# Designing a minibinder for a DUF2493 protein

The target is a DUF2493 domain-containing protein from unclassified Candidatus Omnitrophota.

Target sequence: MTHYVVITGSRSITHSENIPLLIDSLIKRGVEIVVGDAPGVDRLVVAEAIKRGYGKHVTVVGTHGGCRNRFATDKVGRIIKLSSSYLARNLYMVGLSKECFAIWDGKSRGTKFTFETAKKAGLEVSVIYEGR

Starting binder: MSIEELIRKVMKKFGQSEEKIKTLLQDVEGVSEEEAIIFLIGQLRVESGKSKEEVEKVIEEVKNQ

Co-folded model of the target and the binder:
């Protein structure tokens, strides 16, 4: 059974020392990474995974208008384009996964909703606060 | 069995309202059947608190009817 891990996080976070460390640890565990198509954490996660040659183990879950994902489309293992709401994207990621890491500025409501949804679904959730 | 019929049967087994069933069917419009099943699992895990494996077992039981 393939082990999927959701990484979610705030759009406001453009730099993080925690994301490279997280990605290194996940690669060592041999897990598949699931992430959205937003700016911020999602983009940093994809970039760090590709930098390490791990792009083929990344699934990006985007909206139907997935133009924001063009920078990564040929370097990730799977792109899933949804026509649906932010809630529907969360349900897919949660349905696939057993773990969730949230890189959160302490403010973004979208990230909070995602990791709270993951908790309701029984995923193991770790919240990593990134200040300011 | 169509993916729509599967979703309806499984969600009814979990006591989900017709409104929630219709919403999920709209959300999976245009996705593959494999992807639609993943959406279904996510919805039921959130609504019921059951594990991925428990939900998958019910889905397989309904598929084999």
């Amino acid at each position: 059974m393939t082990h999927y891990v959701v990484i979610t996080g705030s759009r406001s976070i453009t730099h993080s020392e925690n994301i490279p460390l997280l990605i290194d640890s996940l690669i060592k565990r041999g897990v598949e990474i699931v992430v959205g198509d937003a700016p911020g954490v999602d983009r940093l996660v994809v970039a760090e995974a590709i930098k390490r040659g791990y792009g083929k183990h990344v699934t990006v879950v985007g909206t139907h208008g997935g133009c924001r994902n063009r920078f990564a489309t040929d370097k990730v293992g799977r792109i899933i384009k949804l026509s649906s709401s932010y809630l529907a994207r969360n349900l897919y990621m949660v349905g696939l996964s057993k773990e969730c890491f949230a890189i959160w500025d302490g403010k973004s409501r979208g990230t909070k909703f995602t990791f709270e949804t993951a908790k309701k679904a029984g995923l193991e959730v770790s919240v990593i606060y990134e200040g300011r | 069995m169509s993916i729509e019929e599967l979703i309806r049967k499984v969600m009814k087994k979990f006591g989900q309202s017709e409104e929630k069933i219709k919403t999920l069917l709209q959300d999976v419009e245009g996705v593959s059947e494999e992807e639609a099943i993943i959406f279904l699992i996510g919805q039921l895990r959130v609504e019921s608190g059951k594990s991925k494996e428990e939900v998958e077992k019910v889905i397989e039981e309904v598929k084999n009817q």

All structures and binding effects here are computed predictions, plausible but not measured.

## Round 1: K52Q

What does K52Q, in binder helix 4, do to the starting design, our first baseline?

Predicted binding is reduced. K52 hydrogen-bonds to the backbone of target L96, whereas the glutamine variant has no reliable pose. The shorter side chain may reach this surface less well.

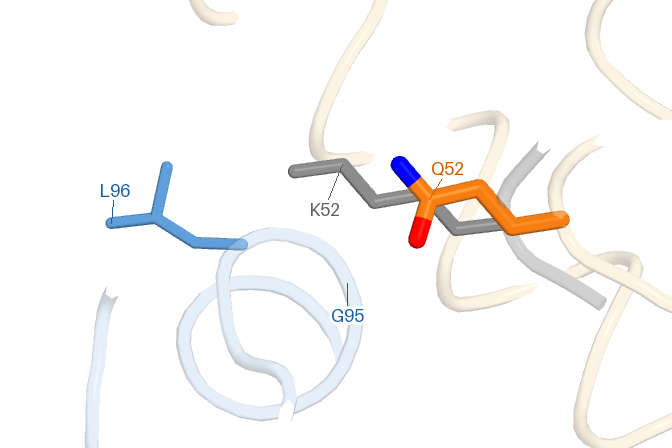
K52Q near target G95 and L96, with the old side chain gray, the new one orange and target residues blue. Throughout, dashed lines are the polar contacts of just the one model drawn; some don't hold up in repeat predictions, and the text doesn't count them.

## Round 2: D27A

Can binder helix 2 make do with the smaller side chain of D27A?

The swap is expected to hurt. D27 rests against target S84 and A88, and alanine may be too small to replace it, though the variant cannot be placed with confidence.

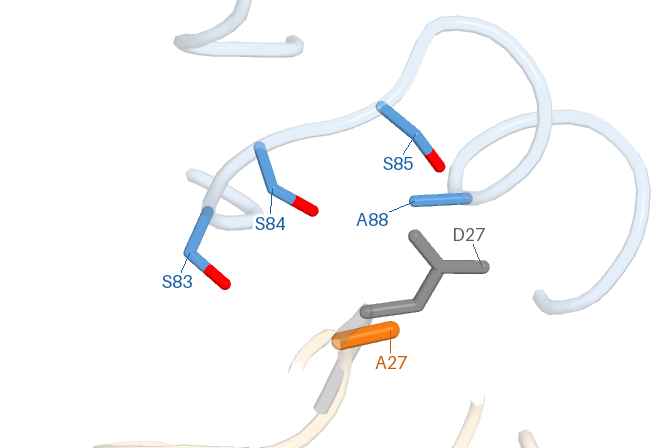
D27A beside target S83, S84, S85 and A88.

## Round 3: I38F and V46E

How do I38F and V46E fare together in binder helix 3?

The modelled interface deteriorates sharply. I38 sits against target Y92, G95 and L96, and V46 against K120 and A121. The pair yields no dependable pose. A bulky ring or a new charge could disrupt that packing, but the two effects cannot be separated.

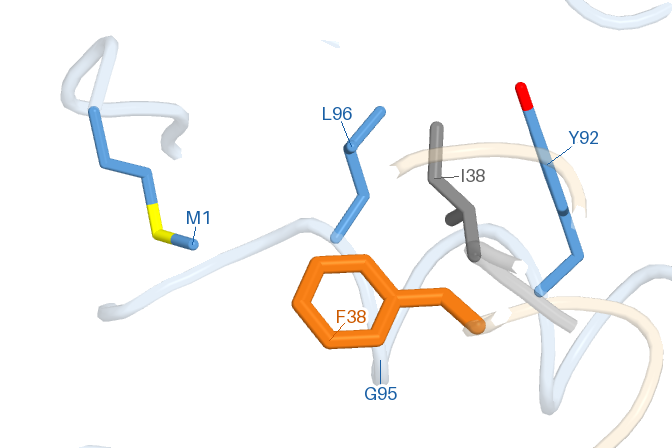
I38F with target Y92, G95 and L96.

## Round 4: Q43Y

What follows from Q43Y, which adds a ring to binder helix 3?

Predicted binding is improved, and this becomes the baseline. Like glutamine, tyrosine lies against target L91, but its ring probably covers the leucine better. Binder F39 and V46 now reach L91 too.

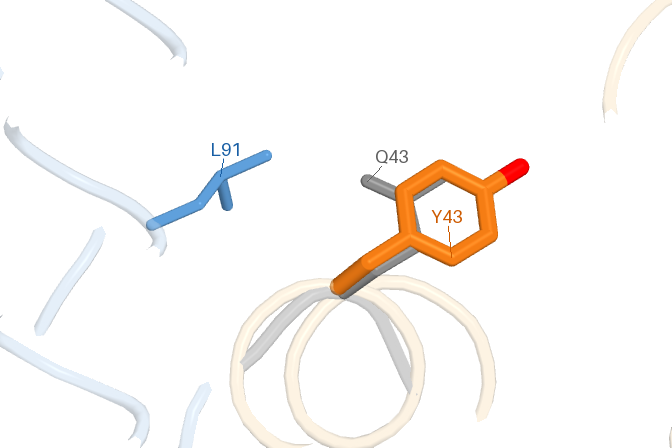
Q43Y next to target L91.

## Round 5: D27E and G42T

What if binder helices 2 and 3 gain bulk through D27E and G42T?

Predicted binding is greatly reduced, with no trustworthy pose. In the baseline, D27 grazes target S83 and S84, and G42 grazes L91, V94 and G95. Threonine may not fit where glycine sat, although the longer acid could also be responsible.

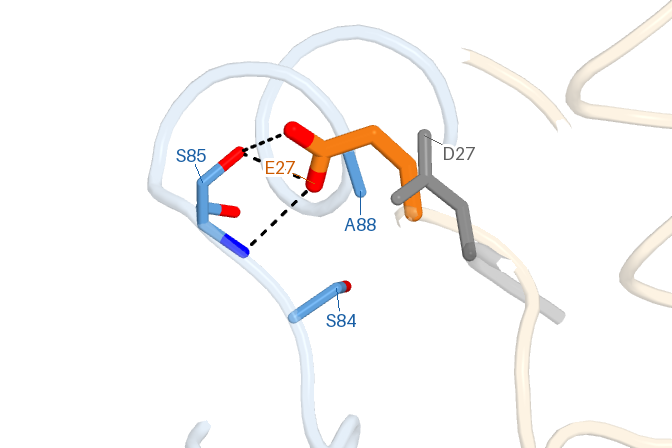
D27E near target S84, S85 and A88.

## Round 6: E53D

Does the shortening in E53D matter in binder helix 4?

The modelled interface deteriorates. Both acids form a salt bridge with target K98, so the contacts do not explain the loss. Glutamate may reach more comfortably, and it generally suits helices better.

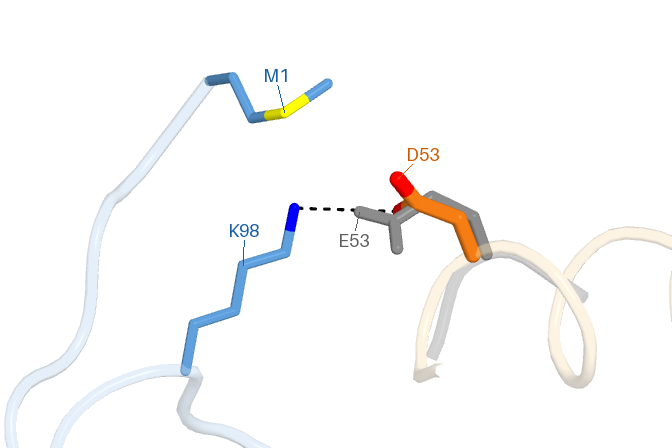
E53D with target M1 and K98.

## Round 7: V46L

How does binder helix 3 take the enlargement in V46L?

It is expected to hurt. Valine touches target L91, K120 and A121; leucine keeps L91 and K120 but trades A121 for T117. The compact valine seems the better fit beside A121.

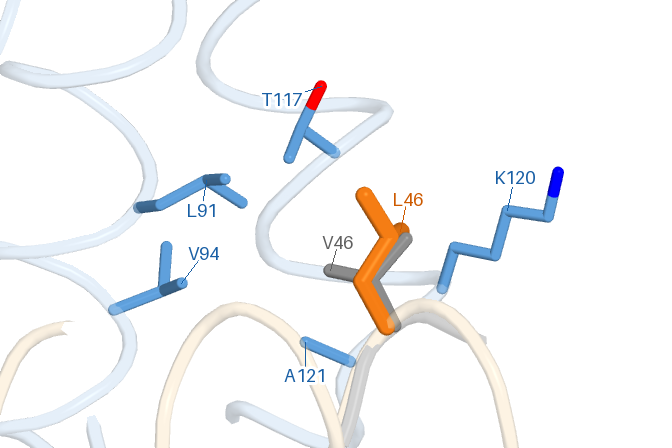
V46L among target L91, V94, T117, K120 and A121.

## Round 8: K50I

What is the effect of K50I, in the binder loop after helix 3?

Predicted binding is reduced. Lysine only brushes target A121, and isoleucine makes no lasting contact. So faint a contact explains little; an exposed loop may simply prefer a polar residue.

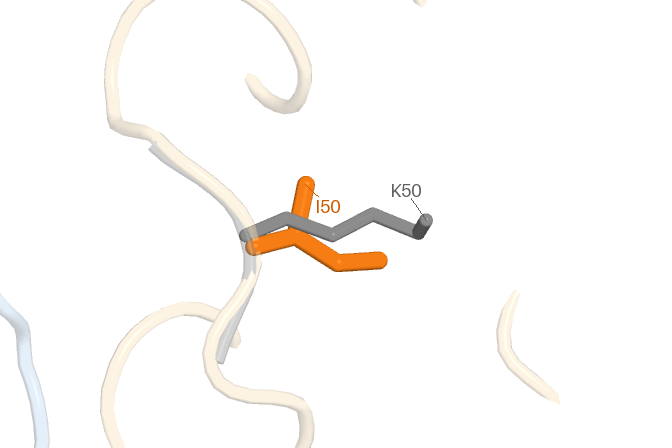
K50I, with no target residue close enough to draw.

## Round 9: I38E

Can binder helix 3 accommodate the charge of I38E?

The modelled interface deteriorates badly, and no convincing pose remains. I38 covers target Y92, G95 and L96, a largely nonpolar patch where a carboxylate would probably lose water without gaining a charged partner.

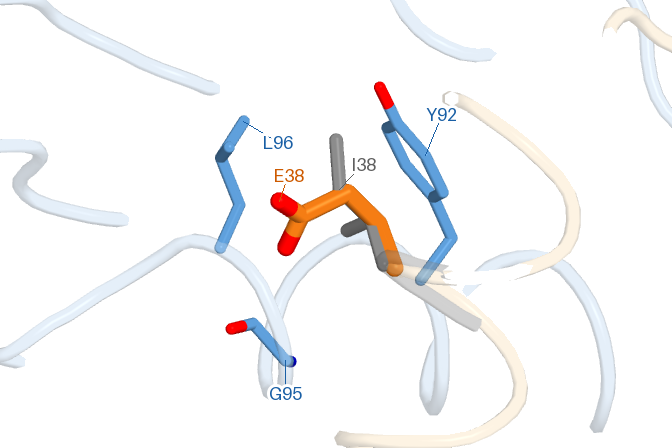
I38E facing target Y92, G95 and L96.

## Round 10: F39I

What happens when F39I removes a ring from binder helix 3?

Predicted binding is greatly improved, giving a new baseline. Phenylalanine contacts target A88 and L91, while isoleucine contacts L82, L91 and Y92. Its compact, branched shape appears to nest better among these hydrophobic side chains, even though binder V46 loses touch with L91.

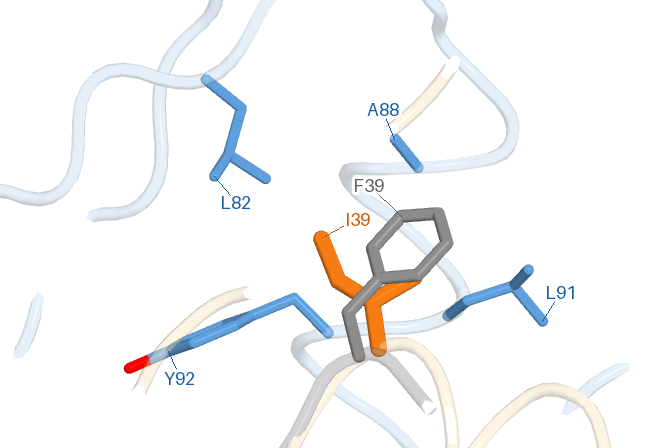
F39I among target L82, A88, L91 and Y92.

## Round 11: I38T

How does a small polar residue, introduced by I38T, fare in binder helix 3?

Predicted binding is essentially unchanged, so the baseline keeps I38. Threonine meets the same target residues, Y92, G95 and L96. Being uncharged and branched like isoleucine, it probably preserves the fit in a way glutamate cannot.

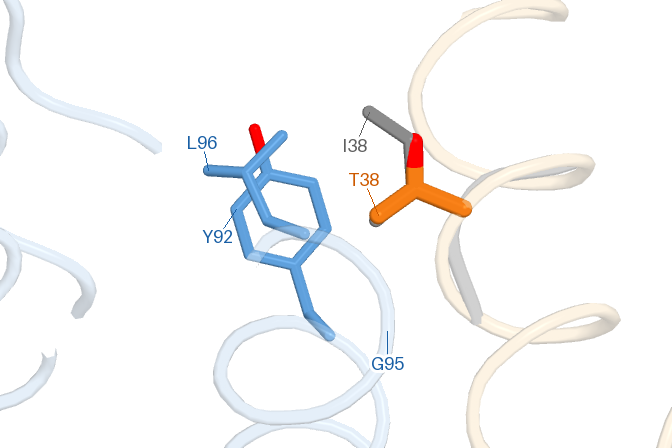
I38T against target Y92, G95 and L96.

## Round 12: S48T

Does the extra methyl of S48T register in binder helix 3?

The modelled interface is about as good as before, and the swap is not kept. Neither residue holds a contact with the target, which likely explains the indifference.

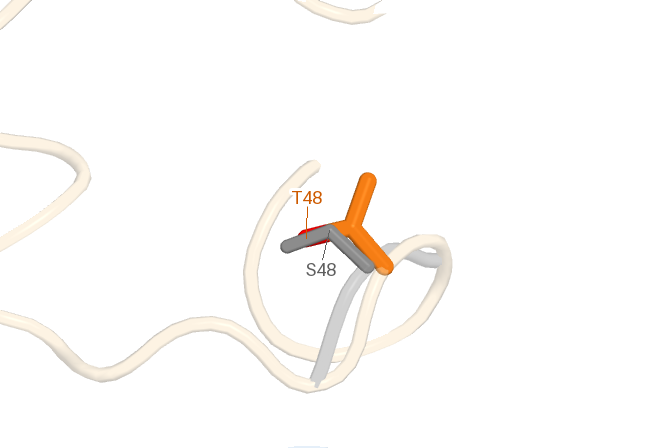
S48T, with no target residue near enough to show.

## Round 13: I39L and I41V

What do the conservative swaps I39L and I41V do in binder helix 3?

Together they are expected to hurt. Leucine keeps target L91 and Y92 but exchanges L82 for A88, while valine touches G95 as I41 does. Binder D27 gains contact with A88, and binder K52 now rests on L96 without its backbone hydrogen bond. The binder may have shifted, through either swap.

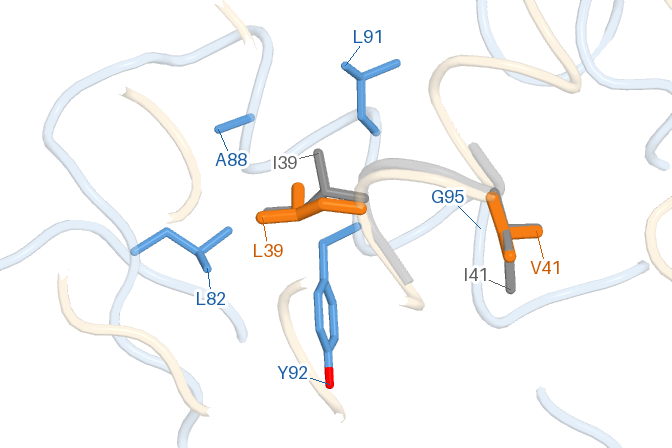
I39L and I41V with target L82, A88, L91, Y92 and G95.

## Round 14: D27M and G30N

How does the binder respond to D27M in helix 2 and G30N in the following loop?

Predicted binding is improved, and both swaps enter the baseline. D27's hydrogen bond to target S85 gives way to methionine packing against L87, A88 and L91. Position 30 makes no stable target contact before or after. The added hydrophobic contact is a plausible cause, but neither swap is tested alone.

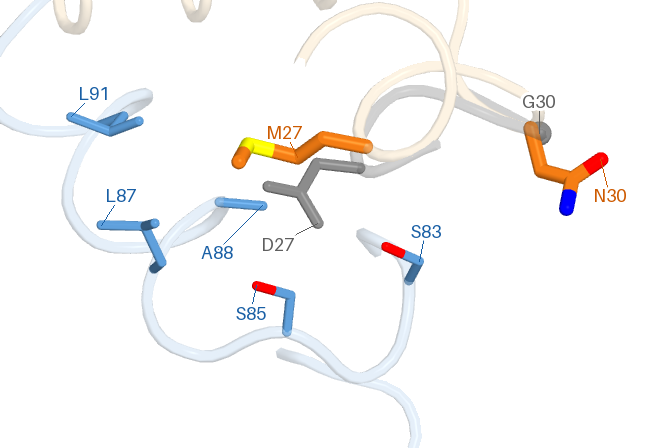
D27M and G30N, shown with target S83, S85, L87, A88 and L91.

## Round 15: K52M

What comes of removing a charge from binder helix 4 with K52M?

Predicted binding is about unchanged, and K52 stays. Methionine gives up the hydrogen bond to target L96 and leans on K98, while binder R45 loses its bond to the G95 backbone. The new packing may compensate, which glutamine apparently could not do in the earlier baseline.

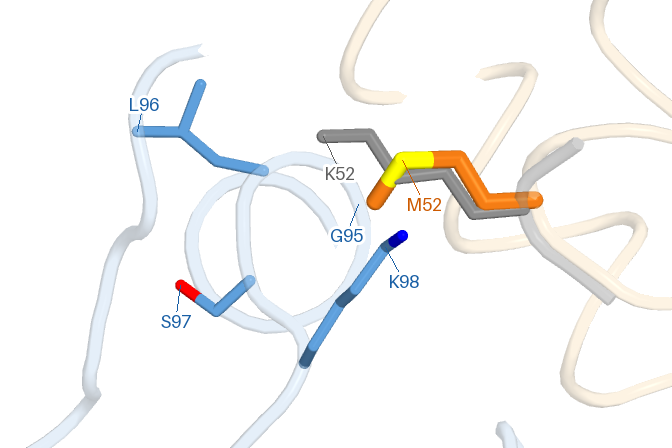
K52M near target G95, L96, S97 and K98.

## Round 16: I39M and R45L

Where do I39M and R45L, both in binder helix 3, leave the design?

The modelled interface deteriorates. R45 hydrogen-bonds to the target backbone at V94, G95, S97 and A121; leucine cannot, and retains only the packing on A121. Methionine keeps target Y92 but trades L91 for A88. Binder K52 gains a backbone bond to G95, while binder E53 loses its salt bridge to K98. Arginine's missing bonds probably matter, though methionine may contribute.

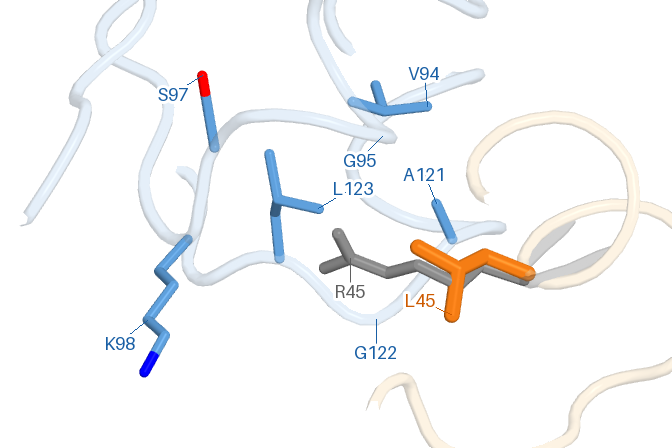
R45L with target V94, G95, S97, K98 and A121.

## Round 17: I38E and I39A

What results from pairing I38E with I39A in binder helix 3?

Predicted binding is severely reduced, and the pose becomes uncertain. In the baseline, these isoleucines together cover target L91, Y92, G95 and L96. I38E alone gave a similarly large predicted loss, so alanine's share is unknown.

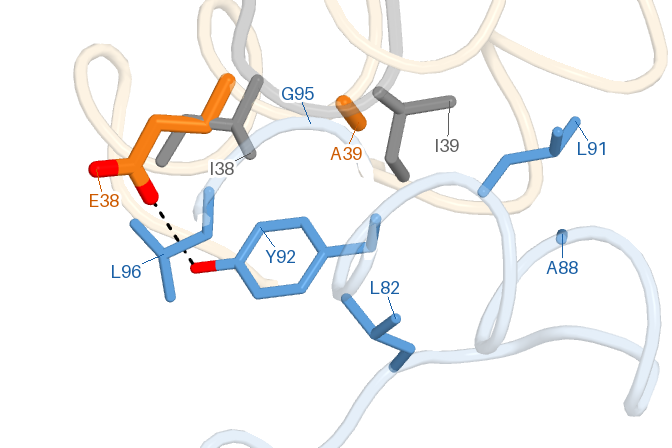
I38E and I39A opposite target L82, A88, L91, Y92, G95 and L96.

## Round 18: R45D and V46I

How does binder helix 3 handle R45D alongside V46I?

The pair is expected to hurt a great deal, and no reliable pose emerges. Aspartate cannot donate R45's hydrogen bonds and may repel the target's backbone carbonyls. Isoleucine might also crowd target K120 and A121, where V46 sits, so neither swap can be singled out.

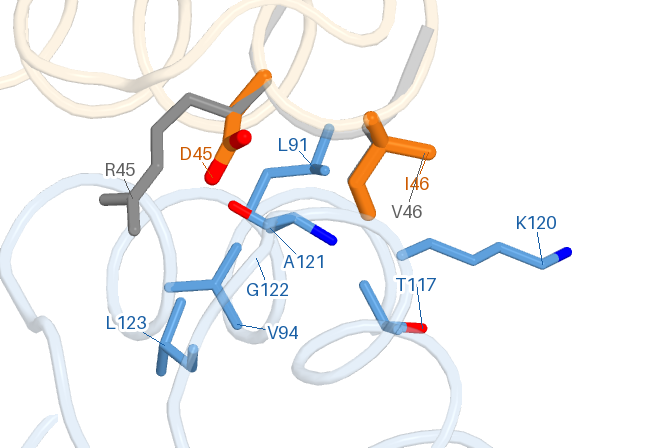
R45D and V46I, laid onto the earlier design's pose, near target V94, K120 and A121.

## The final design

The best design is the baseline from round 14, carrying D27M, G30N, F39I and Q43Y. Its interface is confidently modelled, and its predicted binding is greatly improved over the start.

Final binder: MSIEELIRKVMKKFGQSEEKIKTLLQMVENVSEEEAIIILIGYLRVESGKSKEEVEKVIEEVKNQ

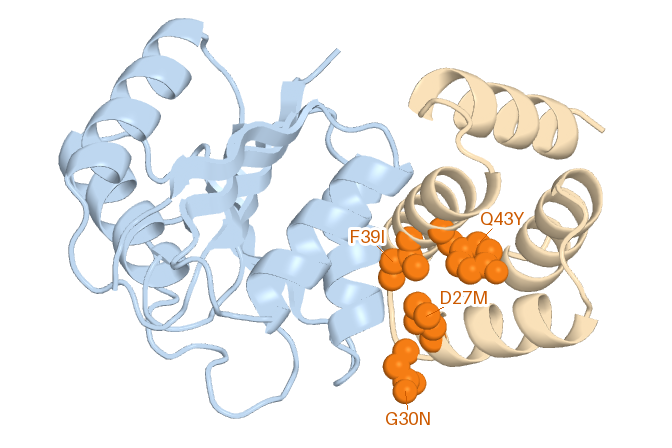
The final complex, with the target pale blue, the binder pale orange and the side chains that differ from the start as orange spheres.

## What this target wants

The predictions favor hydrophobic cover for the target helix spanning L87 to L96, mostly from binder helix 3. That means isoleucine at binder position 39, tyrosine at 43 and an uncharged, branched residue at 38, either isoleucine or threonine. Methionine at 27, tested only with N30, extends the cover. Binder E35 rests on target I80 and Y92, and binder I41 on G95.

At the end of that target helix, the favored designs keep binder R45 donating hydrogen bonds to the backbone, compact V46 against A121, and E53 paired with target K98. Binder position 52 accepts lysine or methionine.

The predictions argue against an acid at binder position 38, leucine at 46, isoleucine at 50, glutamine at 52, aspartate at 53 and alanine at 27. Replacing R45, enlarging G42 and putting a ring at 38 also look risky, though each is seen only alongside another swap.